Designing a minibinder against a DsrE family protein

An aspartate at the end of a helix marked this site on the DsrE family protein of Pistricoccus aurantiacus, where an acidic patch lay alongside a leucine-rich N-terminal helix. All structures and binding changes described here were predicted by computation, not observed in experiments.

Target sequence: MISSRFTRLFLPLATLALGLGASVASQASSEDSTQAGAAEKAMVIVTSDSLQTQGMAMVLSRTMQQQGTELNILLCDQAGDLAISDYQSESALAPRDMKPEGLLQMIMDDGADVAVCALYLPNSDYQESDLREGVSVAQPPSMAEMMRDSDTKVFHF

Starting binder, 84 residues in three helices: SVAMRIAKVREQIEALVEKVAELAMSDISEEELERRKEERIAEVQEHFKELRRLKKKATSPEGLAEIRQLKRVLITLKLIIREL

That aspartate, target D110, met binder residues Q45, F48 and K78, while binder helices 1 and 3 lay against the leucine-rich helix. Below, target residues are always labelled as such, and all others are the binder's.

1. The V17F+Q45T+K49R variant showed far poorer predicted binding than the start. V17 had rested against target L16, Q45 had hydrogen-bonded to target D110, and K49 had grazed target D109. The variant could not be placed reliably, so no single swap could be blamed, and all were dropped.

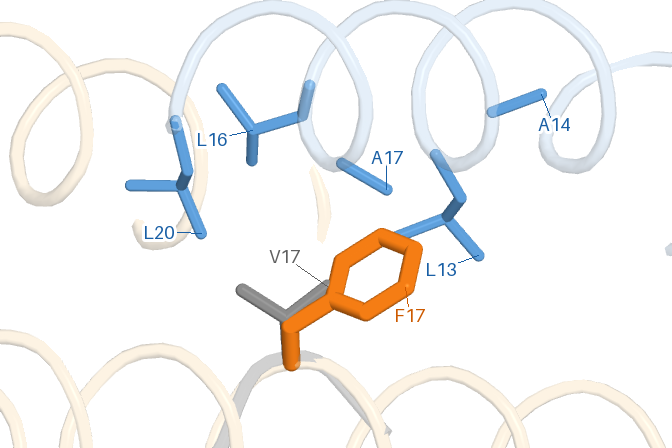
V17F, with the old side chain gray, the new one orange, and target L13, A14, L16, A17 and L20 blue. These views use one predicted model apiece and draw its polar contacts as dashes; the text goes by what most predictions agree on, which may be fewer bonds.

2. When A24L+K78L+L84I was introduced, the complex was predicted to be tighter, and this became the best design so far. On helix 1, L24 traded backbone hydrogen bonds for hydrophobic contact with target F6, L9 and F10. On helix 3, L78 gave up a salt bridge to target D110 but removed a positive charge near target R62, plausibly easing repulsion. The terminal I84 made a backbone hydrogen bond to target R5.

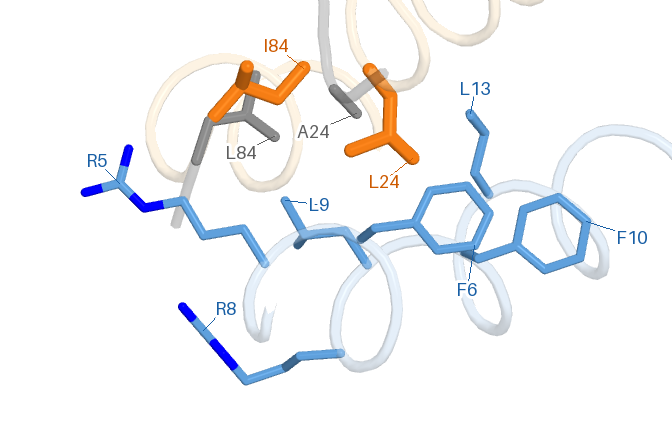
A24L and L84I with target R5, F6, L9 and F10.

3. V17I+F48A+R72H was evaluated next, and was predicted to bind about as strongly as the best design so far. It sat differently, however: I17 met target V59, T63 and P95, H72 met target Q52, and position 48 lost target D110 and G111. The tie said little about the original interface, and the swaps were not kept.

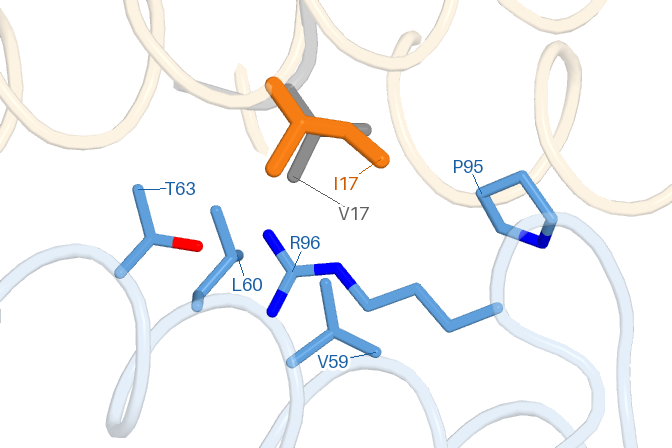
V17I near target V59, T63 and P95, with the old binder laid onto the new pose.

4. The V17L variant showed poorer predicted binding and was dropped. The longer helix 1 side chain left target A17 for target L16 and L20, and hydrogen bonds from R52 and E83 disappeared. The compact valine may have let the helices sit more favorably.

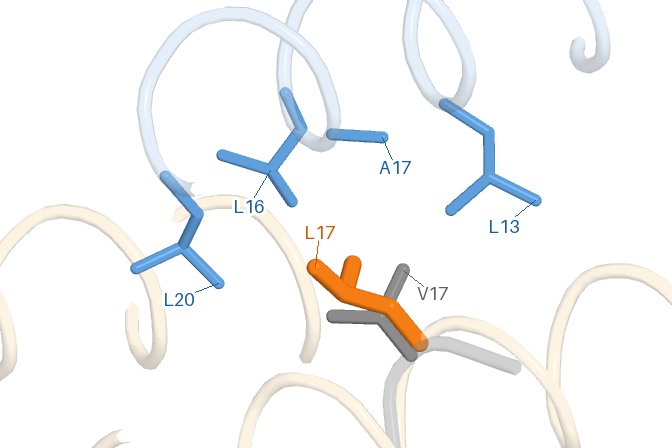
V17L among target L13, L16, A17 and L20.

5. When L24A+M25A+R52H was introduced, the modelled complex was about as tight as before, and the swaps were set aside. Both alanines only brushed the target's N-terminal helix. H52 replaced hydrogen bonds to the backbone of target M108 and A112 with one to target G134. The contacts did not explain why the lost packing cost so little.

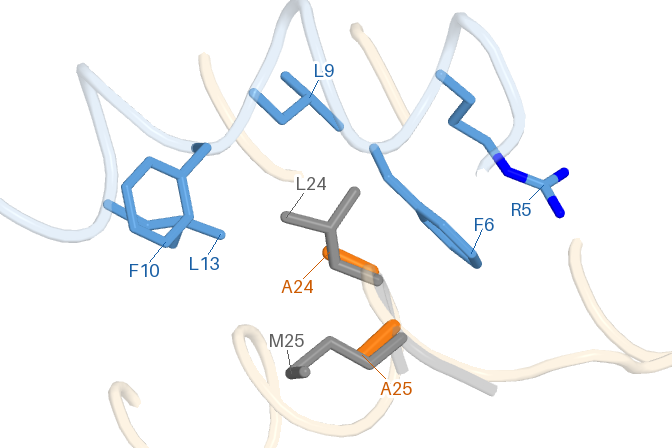
L24A and M25A beside target F6, L9 and L13.

6. Evaluated alone, T76K was predicted to bind more strongly than the best design so far, and was carried forward. Like threonine, this helix 3 lysine lay against target L16, while I13 gained contact with target L20 and L24 with target R5. Lysine's long hydrocarbon stem may have suited the leucine better than a short, polar side chain did.

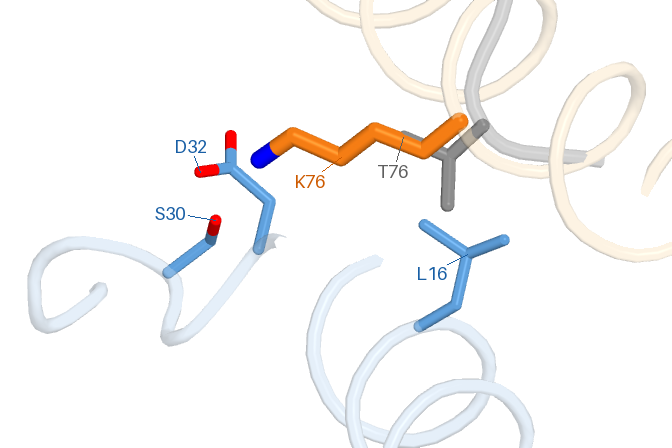
T76K with target L16, S30 and D32.

7. The I80M variant showed essentially unchanged predicted binding. Methionine preserved this helix 3 position's contacts with target L9, P12 and L13 and also reached target L16. Either hydrophobic side chain apparently covered the patch adequately, and I80 stayed.

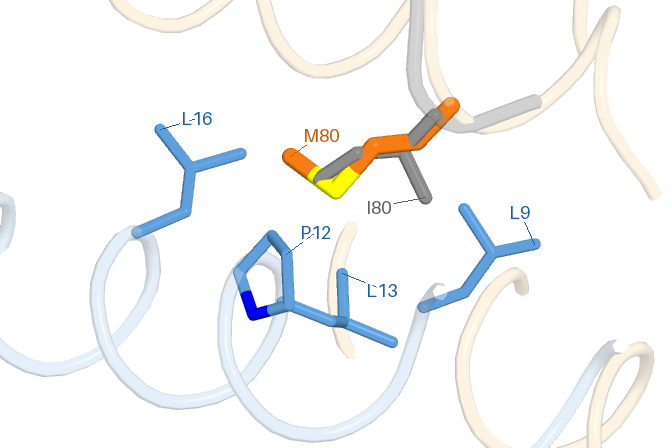
I80M against target L9, P12, L13 and L16.

8. When K8R+L24A+I84L was introduced, predicted affinity hardly moved, and nothing was kept. Position 8 stayed clear of the target, A24 recovered its backbone hydrogen bonds to target S3 and F6, and position 84 still touched target L9. Undoing two swaps from step 2 so cheaply pointed to K78L as the useful one, although it was never tested alone.

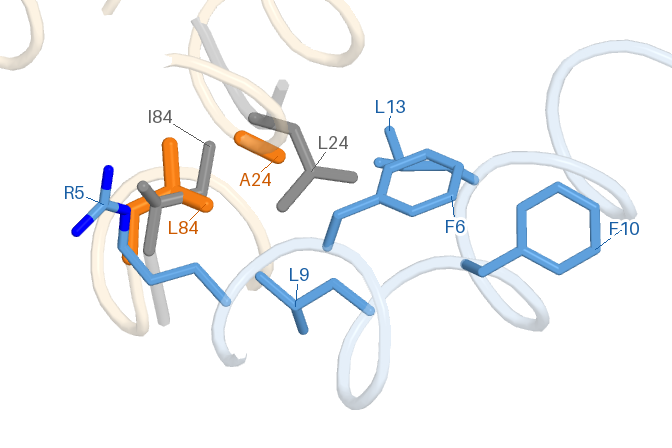
L24A and I84L with target R5, F6, L9 and F10.

9. F48L, on evaluation, was predicted to bind more weakly than the best design so far, so F48 remained. Leucine still reached from helix 2 to target D110 and G111, but K71 and I75 lost contact with target E70. The flat phenyl ring may have fitted better over the glycine and helped position its neighbors.

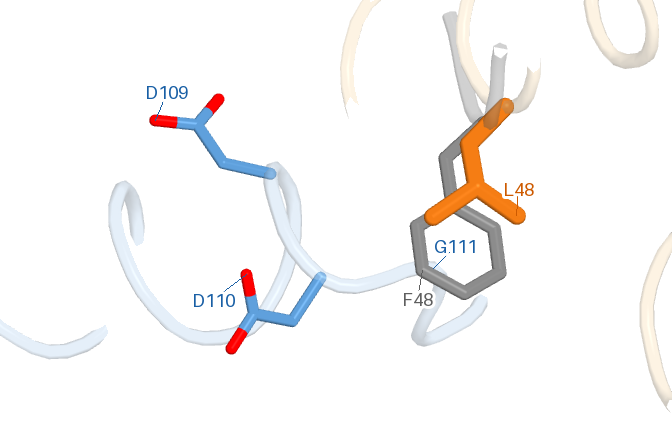
F48L beside target D109, D110 and G111.

10. The Q69S+I75R variant showed better predicted binding, and both helix 3 swaps were carried forward. S69 lost a hydrogen bond to the backbone of target G19. Where isoleucine had merely touched target E70, R75 added a salt bridge, replacing those from K71 and R72, and hydrogen-bonded to the backbone of target G68. R53 also paired with target E133. The new arginine seemed the likelier contributor, but was not isolated.

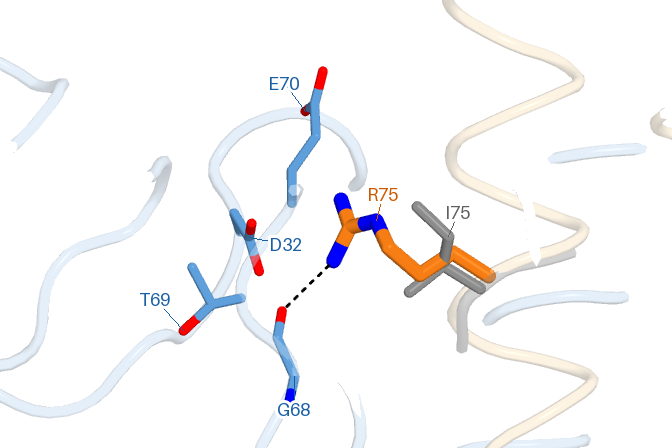
I75R with target D32, G68, T69 and E70.

11. When E14A+L24A was introduced, the complex was predicted to be about as tight, and neither swap was kept. A14 nearly lost touch with target L20, and A24 exchanged leucine's packing for a backbone hydrogen bond to target S3. Neither of the larger helix 1 side chains appeared essential.

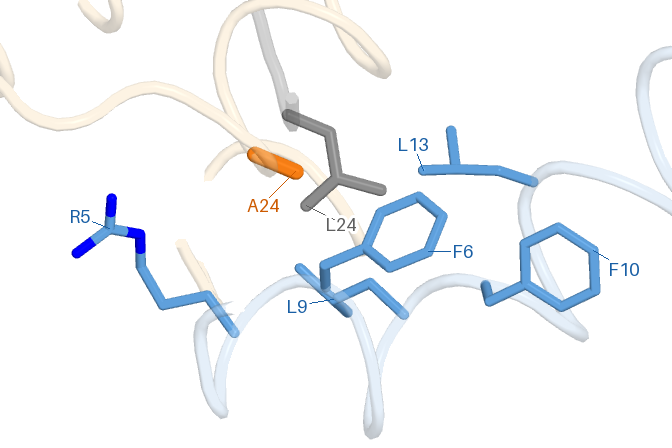
L24A near target R5, F6, L9 and F10.

12. V20H+E30A+R82N was evaluated and predicted to bind far more weakly than the best design so far. H20 scarcely reached target L13, where valine had packed, and N82 lost the salt bridge to target D110. Position 30 had no lasting contact either way. The binder shifted, releasing helix 1 from target L20. Either the lost packing or the lost charge pair could have mattered, and the set was discarded.

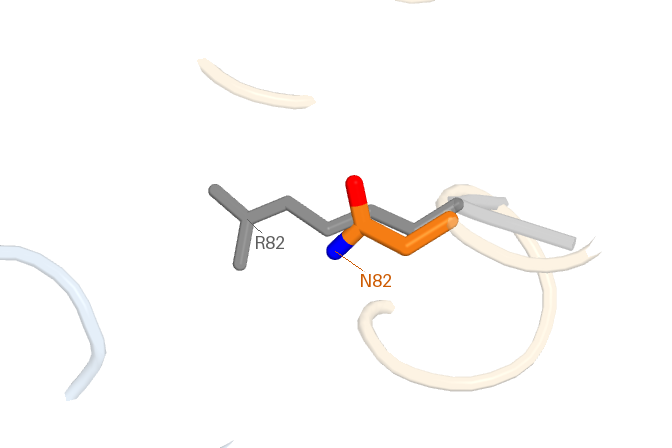
R82N, with the old binder laid onto the new pose and no target residue close enough to draw.

13. The L24F+K49E variant showed far poorer predicted binding and was dropped. F24 kept target F6 and L9 but lost target R5 and F10. Position 49, previously free, now put a negative charge near target E133, whose salt bridge with R53 vanished. Repulsion, an ill-fitting ring or both may have been responsible.

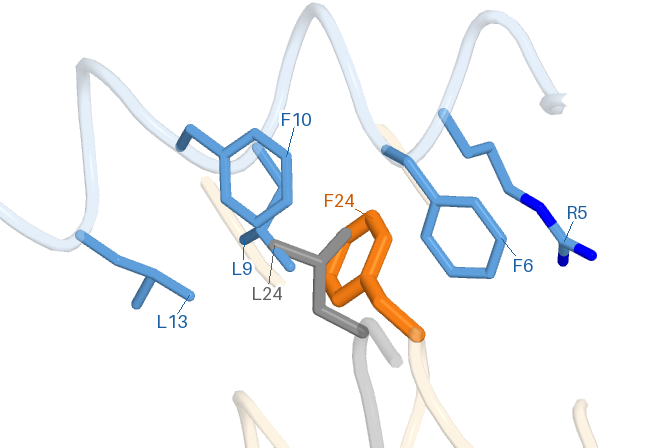
L24F among target R5, F6, L9 and F10.

14. When F48I+K49N+R75E was introduced, the modelled complex was weaker, and the swaps were rejected. The binder adopted another pose, in which none of the new residues held the target. Position 48 lost target D110 and G111, and position 75 lost target G68 and E70. Glutamate would be expected to repel target E70, though losing the ring may also have hurt.

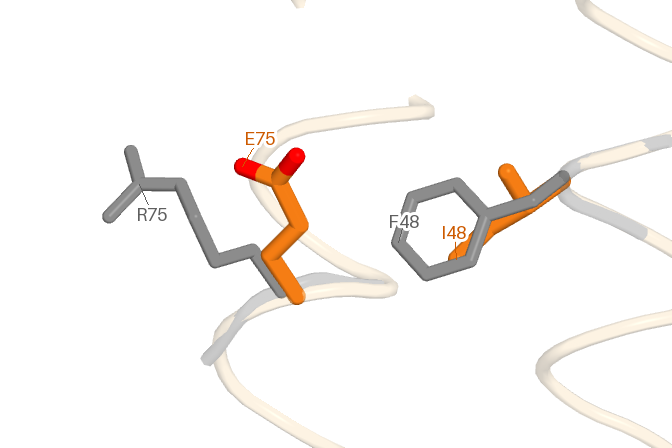
R75E and F48I, with the old binder laid onto the new pose and no target residue within drawing range.

15. Evaluated singly, L79W was predicted to bind more weakly than the best design so far, and was not kept. On helix 3, leucine had nestled against target Q66 and G68. Tryptophan met target L9 instead, and R75 lost its hydrogen bond to target G68, suggesting that the ring was too bulky for leucine's place.

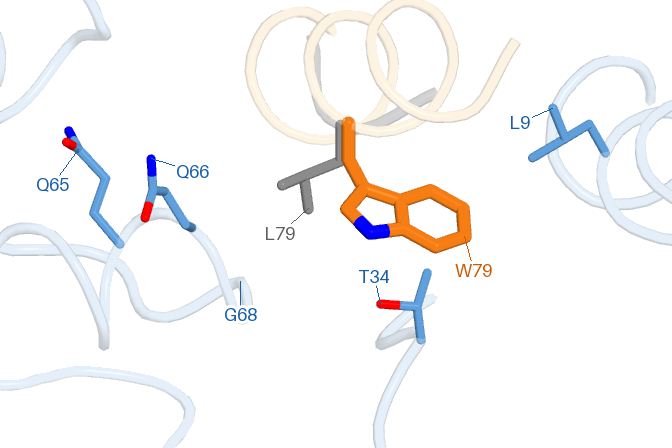
L79W with target L9, Q66 and G68.

16. The E14G+F48Y+K71R variant showed far poorer predicted binding and was discarded. G14 barely reached target L20, but Y48 still covered target D110 and G111, and R71 kept the salt bridge to target D113 while adding a hydrogen bond to the backbone of target G111. These contacts did not explain so large a drop. Glycine may have destabilized helix 1, or the tyrosine hydroxyl may have fitted poorly.

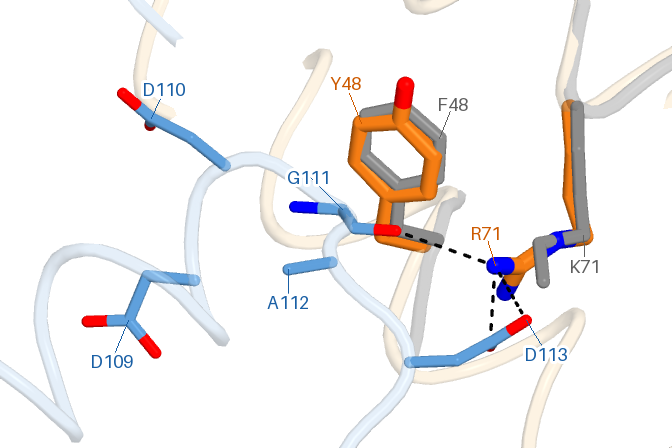
F48Y and K71R beside target D110, G111 and D113.

17. When M25Y was introduced, predicted binding was much the same, so M25 stayed. Both side chains leaned from the end of helix 1 onto target F6, and the aromatic ring offered no evident advantage.

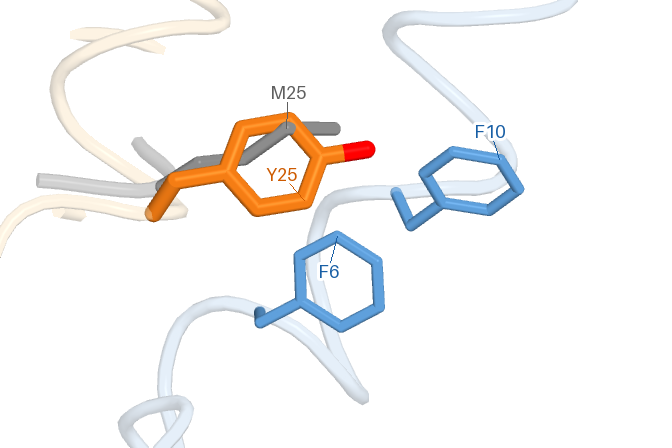
M25Y next to target F6 and F10.

The best design overall came from step 10. It carried A24L+Q69S+I75R+T76K+K78L+L84I and was predicted to bind far better than the start.

Final sequence: SVAMRIAKVREQIEALVEKVAELLMSDISEEELERRKEERIAEVQEHFKELRRLKKKATSPEGLAEIRSLKRVLRKLLLIIREI

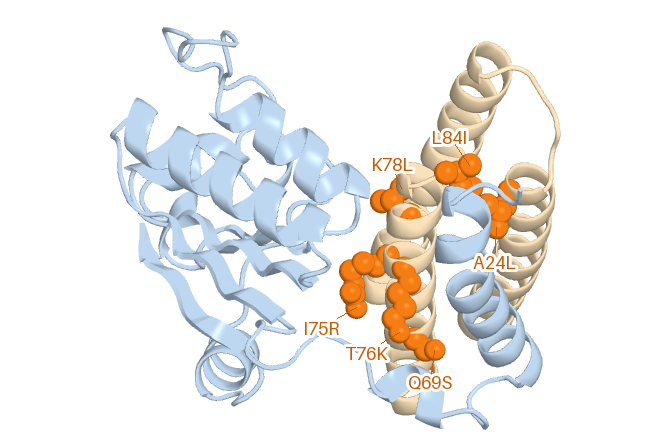
The final complex, with the target pale blue, the binder pale orange and side chains changed from the start as orange spheres.

Along the target's leucine-rich helix, the predictions favored mostly aliphatic cover from V17, V20, L77 and I80. Valine did better than leucine at 17, and lysine better than threonine at 76. Other positions were forgiving: 80 accepted methionine, 25 accepted tyrosine, and 24 accepted alanine or leucine.

Around target D110 and the nearby loops, they favored phenylalanine at 48 and leucine at 79, probably with an uncharged residue at 78, near target R62. Positive side chains matched the acids, with R75 facing target E70, R82 target D110, R53 target E133, and K55 and K71 target D113.

The clearest swaps to avoid were V17L, F48L and L79W, each predicted to weaken binding on its own. Acids at 49 or 75, glycine at 14, tyrosine at 48, rings at 17, 20 or 24, and loss of R82 also looked unfavorable, though each was seen only alongside other swaps.